User: I have a nanobody designed against a nucleotidyltransferase domain protein from Bacteroidota.

Target: MDRKQAIKLVKRYKKEISRLIKPTAVYLYGSYSRDEARDDSDIDVAVVINGREADWLSLSSQLWRAGWRVSSLIEPVLIDETRPSPLYDTVKRDGIAI

Starting design: ELQLVESGGGLVQAGGSLTVSCAASGFEFRLFAMGWSRQAPGKERELVAGIDSQGSTSYADTVKGRFTISRDNAKNTLYLQMNSLKPEDTAMYYCARSNVAFLPYGFFKYWGQGTQVTVSG

This is the structural model for those sequences.
Amino acid sequence: MDRKQAIKLVKRYKKEISRLIKPTAVYLYGSYSRDEARDDSDIDVAVVINGREADWLSLSSQLWRAGWRVSSLIEPVLIDETRPSPLYDTVKRDGIAI
Amino acid sequence: ELQLVESGGGLVQAGGSLTVSCAASGFEFRLFAMGWSRQAPGKERELVAGIDSQGSTSYADTVKGRFTISRDNAKNTLYLQMNSLKPEDTAMYYCARSNVAFLPYGFFKYWGQGTQVTVSG
Repeated sequence: MDRKQAIKLVKRYKKEISRLIKPTAVYLYGSYSRDEARDDSDIDVAVVINGREADWLSLSSQLWRAGWRVSSLIEPVLIDETRPSPLYDTVKRDGIAI
Repeated sequence: ELQLVESGGGLVQAGGSLTVSCAASGFEFRLFAMGWSRQAPGKERELVAGIDSQGSTSYADTVKGRFTISRDNAKNTLYLQMNSLKPEDTAMYYCARSNVAFLPYGFFKYWGQGTQVTVSG
């Protein structure tokens, strides 16, 4: 699929997860954000939240299952914006805000 | 595409030591928390050890003090050094990438084929 289709899927994913959490940001990152994706590339999605104490294992599982309801290619990663994260720095620099 | 390939498993006597390795490709290894899980016959898969992108580690209570997780970001390789092995450590050991950026655990979609560790005696 092309980048525009990937962005549409991530927009649907953002709506899907709104029932679970209120992210401060959602980014498409990885190969689709660099225009290097193939048809079978995963759709890498960063879900950024504000430092709320949470059951991180349960939440990450629910975000993954929400991805399946939209597309099996969606690969979510959970980022806590209040903690230092090299991934978050990379995503902010290179990702596409949704 | 994301690939994780485990190696280094084998047969070892109780009380012995073994290191298993995981070669990672298809993503920027240094940016992600990584972990080891294991599955014994008839048991559910359990998280054994994790390490975040900055080197902070966590361990299951059953392996604390005996196992050491480490990473080499230059080689895109994750390690698990296992000391004082017991028969109950017998399992298939799986490498996985965390889907929580700052924690060495989370829900894992991808893991490798595994490497068998068998502890006799």

How does it sit?

Advisor: The binder's CDR3 pairs backbone to backbone with the target strand at L78, and reaches target W56, W64 and E75. CDR1 rests against target P86, L87 and T90. All structures and binding effects here are predicted, not measured, and may be mistaken. Numbering is sequential along each chain, with no antibody scheme. Each step is compared with the parent, the best design so far.

User: What about V to F at position 100, F to Y at 102 and F to I at 107?

Advisor: Binder V100 grazes target W56 and L78, F102 contacts target W56, I79, D80 and R83, and F107 meets target S60, S61 and W64. The variant ranks worse. No reliable pose emerges, and no single change can be blamed.

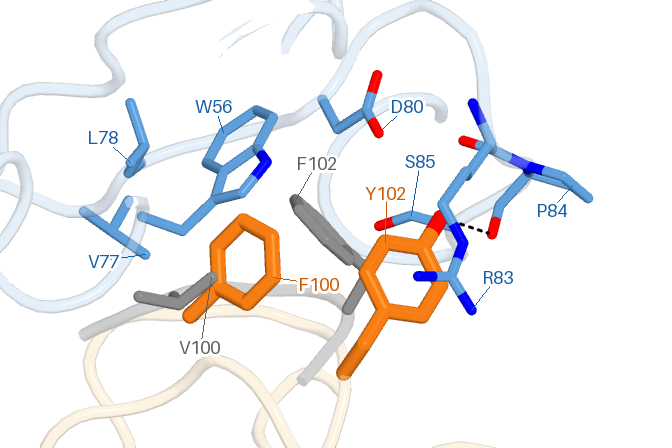
V to F at position 100 and F to Y at 102, old side chains gray and new orange, with target W56, L78 and R83 in blue. Each close-up shows one of several predicted models, with close polar atoms joined by dashes; only those that persist from model to model count as bonds in the text.

User: And F to N at position 102?

Advisor: Binder F102 lies against target W56, I79, D80 and R83. Computed binding goes up sharply, making this the parent. The asparagine hydrogen-bonds to the backbone of target D80, R83 and P84, and binder D52 gains a salt bridge to target R83. This stretch of exposed backbone probably suits a small amide better than a ring.

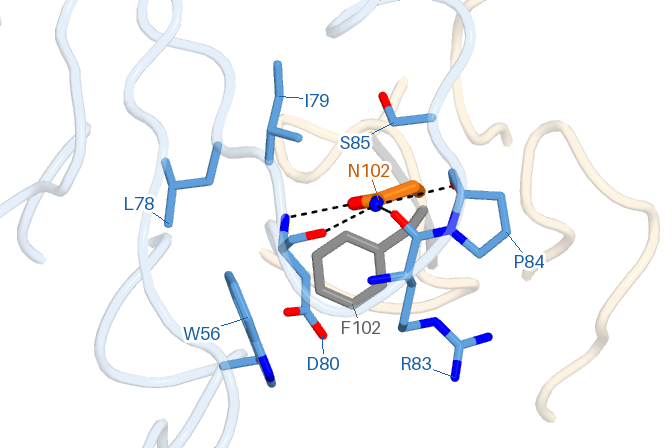
F to N at position 102, with target D80, R83 and P84.

User: What does A to F at position 101 do?

Advisor: Binder A101 pairs with the backbone of target L78 and touches L87. This design ranks far worse and cannot be placed with confidence. There is probably no room for a ring where the backbones meet.

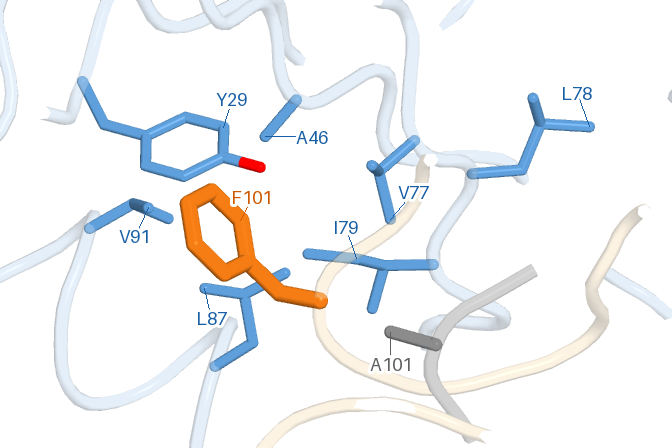
A to F at position 101, laid onto the parent's pose, with target L78, I79 and L87.

User: How about Q to V at position 54?

Advisor: Q54, in the binder's CDR2, touches target P84. Predicted affinity is essentially unchanged, so the parent stays. Valine touches target P86 instead, apparently an even trade.

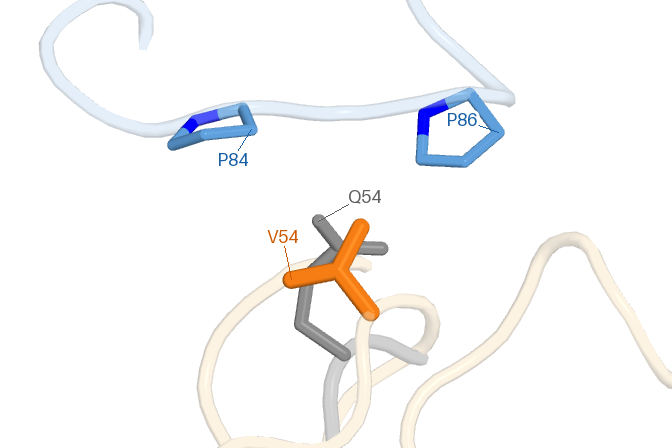
Q to V at position 54, with target P84 and P86.

User: And V to F at position 100 alone?

Advisor: Binder V100 now nestles against target W56 and L78. Computed binding drops steeply. The ring keeps both partners, but binder F107 loses its hydrogen bond to target S60 and its contact with S61. The added bulk may push the loop off that helix.

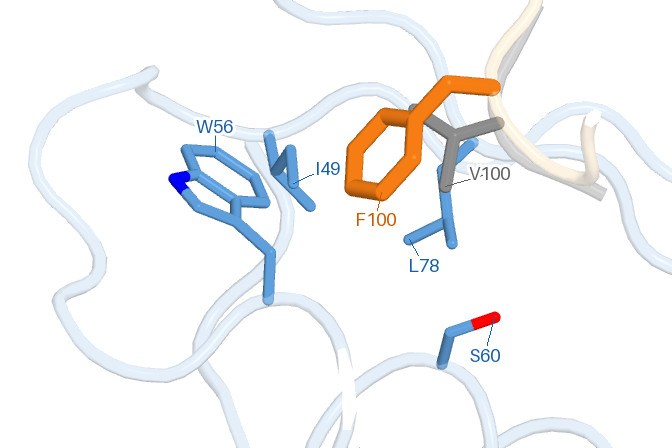
V to F at position 100, with target W56, S60 and L78.

User: Suppose V to F at position 100 comes with L to G at 103 and K to A at 109?

Advisor: Beyond the valine's contacts, binder L103 touches target W56 and R83, while K109 lies on target W64 and forms a salt bridge with E75. The combination underperforms in silico. The ring adds target D80, glycine has no stable partner, and alanine keeps only target W64. Crowding and the lost bridge could both contribute, though the contacts don't explain why the ring alone costs more.

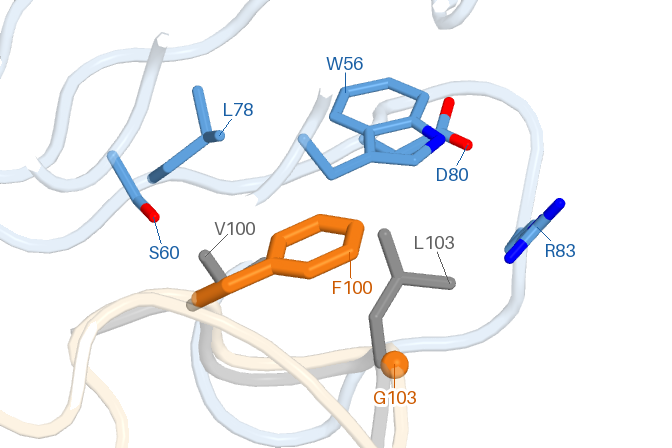
V to F at position 100 and L to G at 103, with target W56, L78 and R83.

User: What happens with F to P at position 32?

Advisor: F32, in the binder's CDR1, covers target V77 and L87. The variant is expected to be a much weaker binder, and its pose is uncertain. Proline likely gives up that hydrophobic cover and may distort the loop.

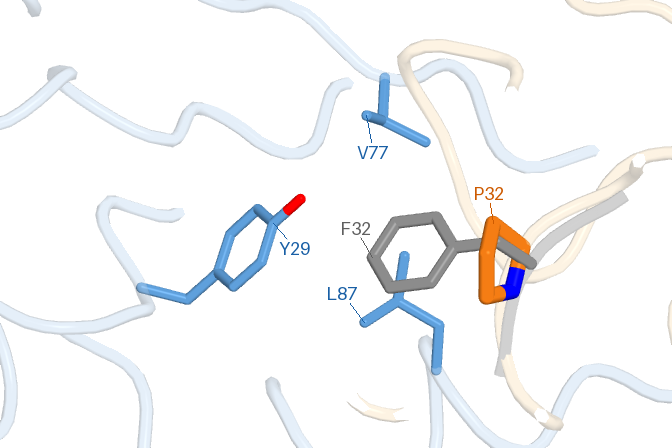
F to P at position 32, laid onto the parent's pose, with target Y29, V77 and L87.

User: And L to E at position 103?

Advisor: Binder L103 leans on target W56 and R83. Predicted affinity is lower. Glutamate forms a salt bridge with target R83, but binder D52 loses its own, and packing on target V77 and I79 slips. One bridge seems merely to replace another, and nearby target D80 may repel the acid.

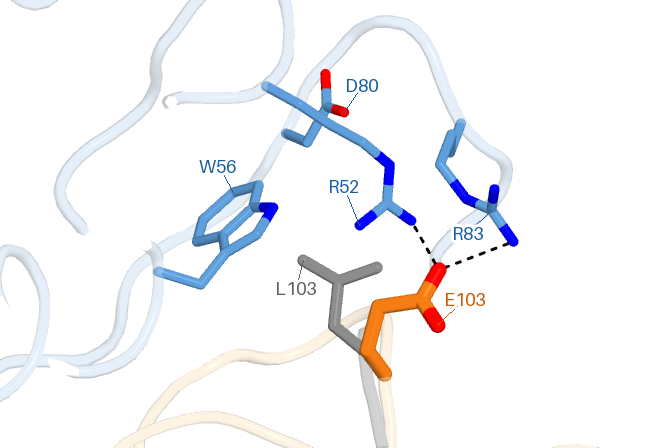
L to E at position 103, with target W56, D80 and R83.

User: What about S to E at position 53?

Advisor: Binder S53 sits against target P86. This one ranks worse. Glutamate keeps that contact, while binder A101 loses target L87. The contacts offer no clear cause.

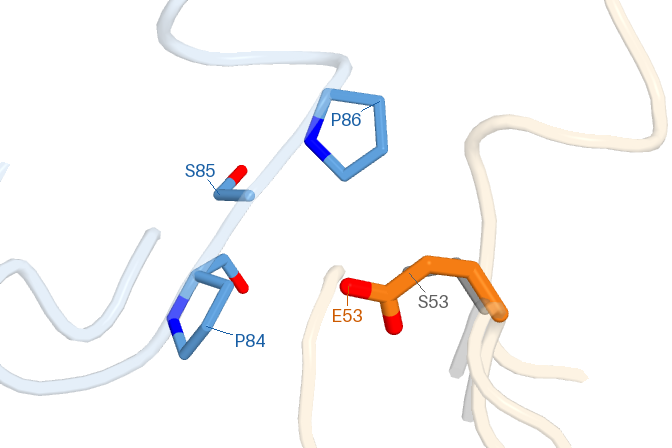
S to E at position 53, with target P84, S85 and P86.

User: How do R to F at position 30, S to F at 56 and Y to M at 105 fare?

Advisor: Binder R30 and S56 only brush target P86 and R83, respectively, and binder Y105 rests on target W56. Computed binding holds about level, and the changes are not kept. Binder F30 still just brushes target P86, and the other two find no lasting contact, suggesting that these positions contribute little here.

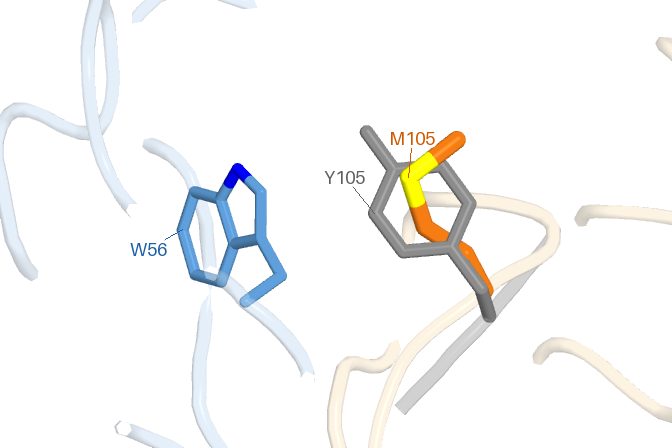
Y to M at position 105, with target W56.

User: And R to S at position 97?

Advisor: Binder R97 makes only glancing contact with target V77. The variant underperforms badly in silico, with no dependable pose. So slight a contact doesn't explain that. The arginine may support CDR3's shape or complement the charge of target E75.

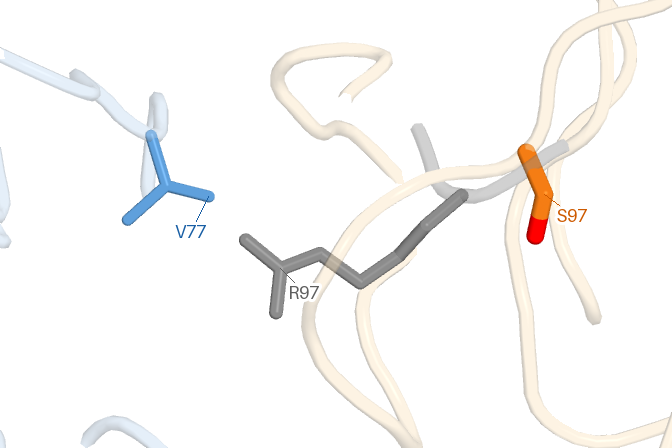
R to S at position 97, with target V77.

User: What does N to I at position 99 do?

Advisor: Binder N99 hydrogen-bonds to the backbone of target S60 and pairs its own backbone with target L78. Predicted affinity is higher, and this becomes the parent. Isoleucine keeps the pairing and reaches target W64. Hydrophobic contact with that ring probably outweighs the losses, which include binder D52's salt bridge.

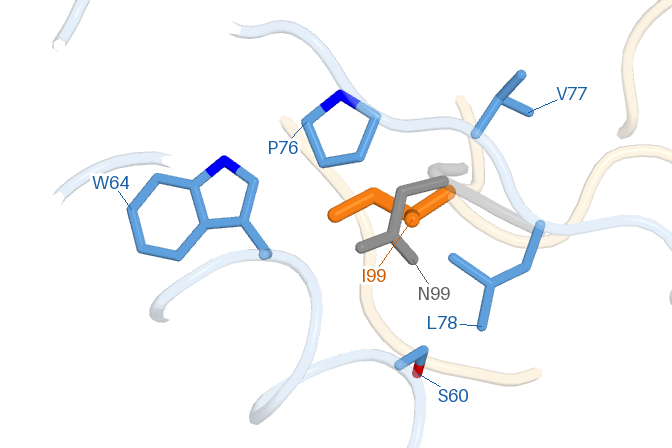
N to I at position 99, with target S60, W64 and L78.

User: And L to G at position 103 by itself?

Advisor: Binder L103 still touches target W56 and R83. The two designs rank about equally, so leucine stays. Glycine makes no stable contact, while binder Y105 gains a hydrogen bond to target D80. Leucine's packing appears dispensable, or at least replaceable.

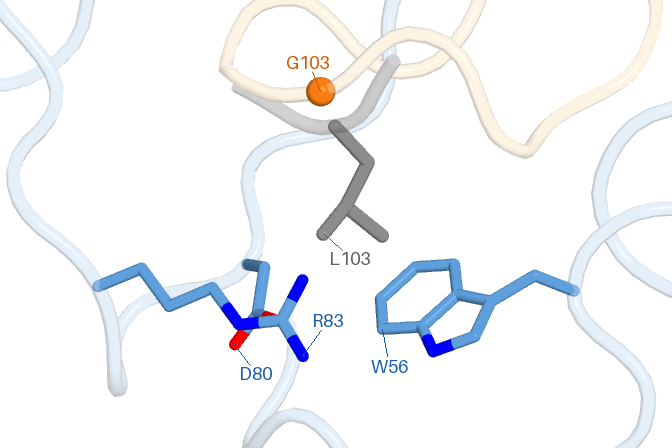
L to G at position 103, with target W56, D80 and R83.

User: What about L to P at position 103?

Advisor: The same contacts with target W56 and R83 are in play. Computed binding goes down a long way. Proline leaves only a backbone hydrogen bond to target R83, and binder F32 and N102 lose packing on target V77 and D80, respectively. Since glycine is tolerated, proline's rigid backbone is the likelier cause than the missing leucine.

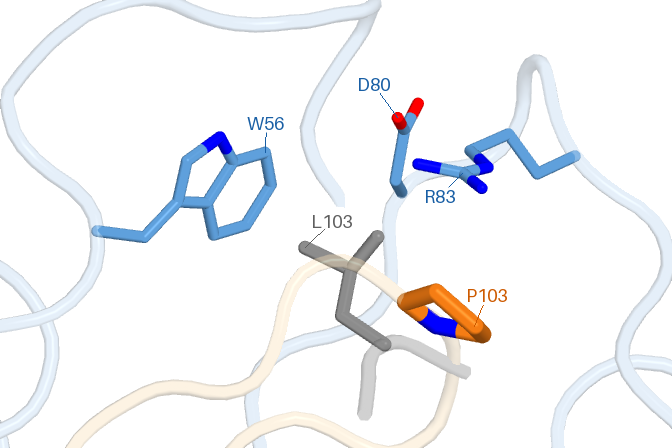
L to P at position 103, with target W56, D80 and R83.

User: How about N to Y at position 102, G to P at 106 and K to F at 109?

Advisor: Binder N102 bonds to the backbone of target D80, R83 and P84, G106 skims the target helix around L57, and K109 meets target W64 and E75. The result ranks far worse and has no trustworthy pose. Lost hydrogen bonds, a stiffened loop and a lost salt bridge are all plausible causes.

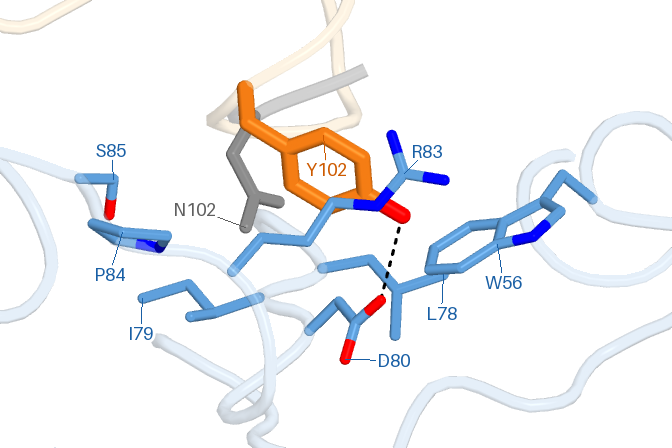
N to Y at position 102, with target D80, R83 and P84.

User: And S to D at position 53, I to L at 99 and Y to R at 105?

Advisor: The old residues touch target P86, W64 and W56, respectively. This design outperforms the parent in silico and replaces it. Leucine keeps the backbone pairing and fits against target S60, W64 and L78. Aspartate only grazes target P84 to P86, and arginine sits near the like charge of target R83. Leucine's broader packing could explain the gain, but no variant isolates it.

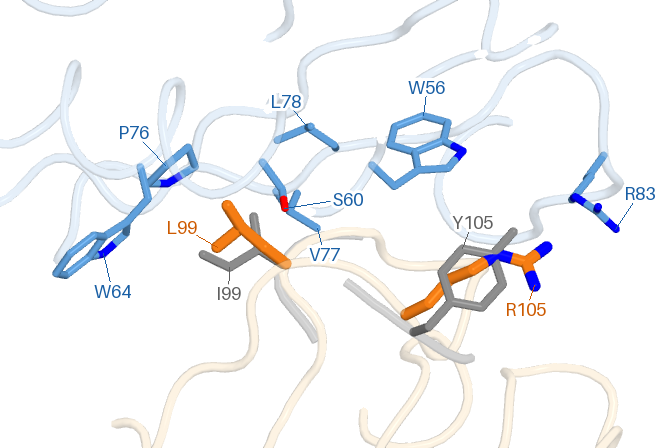
I to L at position 99 and Y to R at 105, with target S60, W64, L78 and R83.

User: What happens with G to F at position 106?

Advisor: Binder G106 lightly touches target W56, L57 and S60. Predicted affinity is much lower. The ring lands on target W56 and L57, but binder R97 loses a salt bridge to target E75, and binder L99 stops packing against target L78. Bulk here seems to lever other parts of CDR3 out of place.

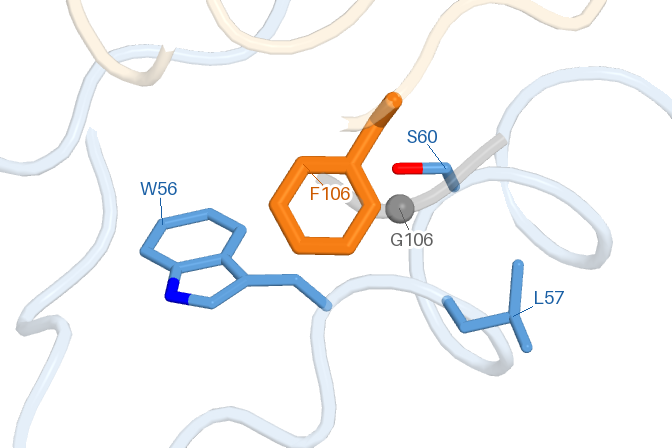
G to F at position 106, with target W56, L57 and S60.

User: What about A to N at position 101, N to R at 102 and K to H at 109?

Advisor: Binder A101 pairs with target L78, N102 bonds to the target backbone around R83, and K109 bridges to target E75. A far weaker binder is expected, and no convincing pose appears. Several anchors are probably disturbed at once, and their shares cannot be separated.

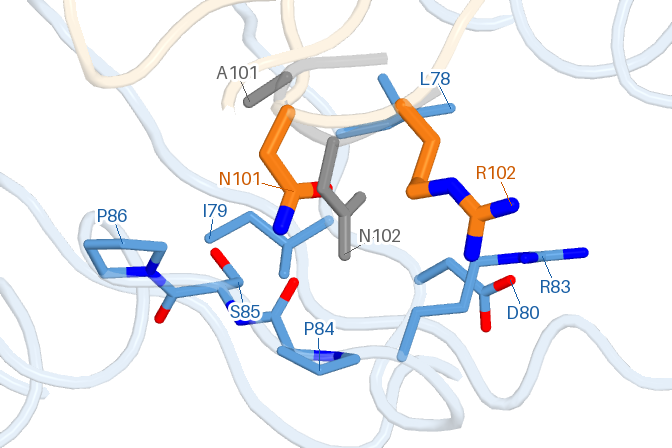
A to N at position 101 and N to R at 102, laid onto the parent's pose, with target L78, D80 and R83.

User: And N to D at position 102?

Advisor: Binder N102 hydrogen-bonds to the backbone of target D80, R83 and P84. Computed binding falls sharply. The pose shifts, aspartate hardly reaches the target loop, and binder V100 and L103 lose packing. Aspartate has nearly asparagine's shape but cannot donate hydrogen bonds to backbone carbonyls, which is probably what matters here.

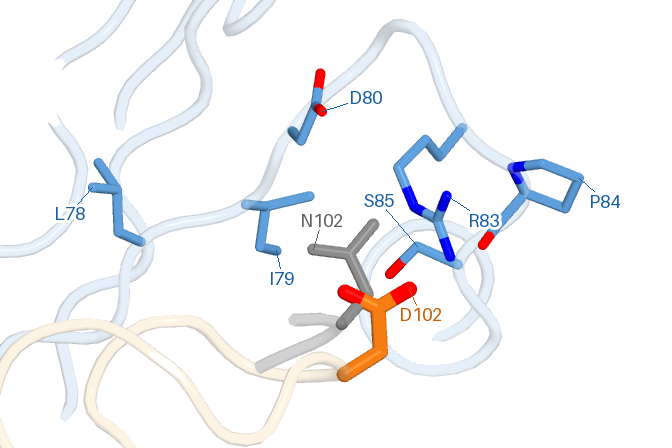
N to D at position 102, with target D80, R83 and P84.

User: Which design comes out best overall?

Advisor: It carries F to N at position 102, N to L at 99 by way of isoleucine, S to D at 53 and Y to R at 105. It ranks far better than the start, with a confidently predicted interface.

Final design: ELQLVESGGGLVQAGGSLTVSCAASGFEFRLFAMGWSRQAPGKERELVAGIDDQGSTSYADTVKGRFTISRDNAKNTLYLQMNSLKPEDTAMYYCARSLVANLPRGFFKYWGQGTQVTVSG

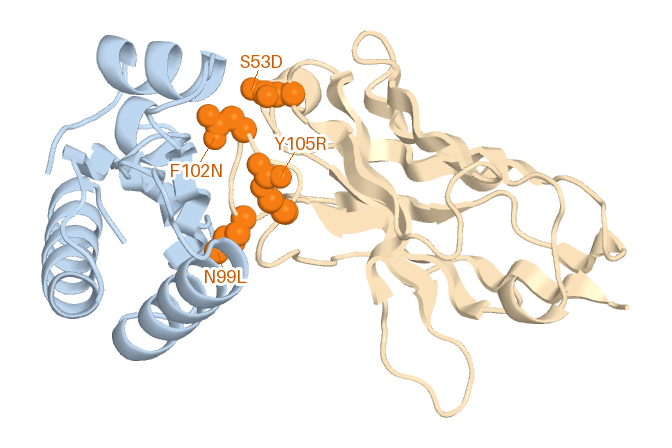
The final complex, target pale blue and binder pale orange, with side chains that differ from the start as orange spheres.

User: So what does this target want from a binder?

Advisor: The predictions favor a CDR3 that pairs with the backbone of target L78 through positions 99 and 101, with an aliphatic side chain at 99 against target W64 and a small one at 101. They favor asparagine at 102 for the backbone of target D80, R83 and P84. Around that core, binder F32 covers target V77 and L87, binder F107 lies on target S60, S61 and W64, and the positive R97 and K109 meet target E75, although 107 and 109 are never changed alone.

Binder positions 30, 54, 56 and 105 look more forgiving. The predictions disfavor bulky rings at 100, 101 and 106, proline at 32 or 103, serine at 97, glutamate at 53 or 103, and phenylalanine or aspartate at 102.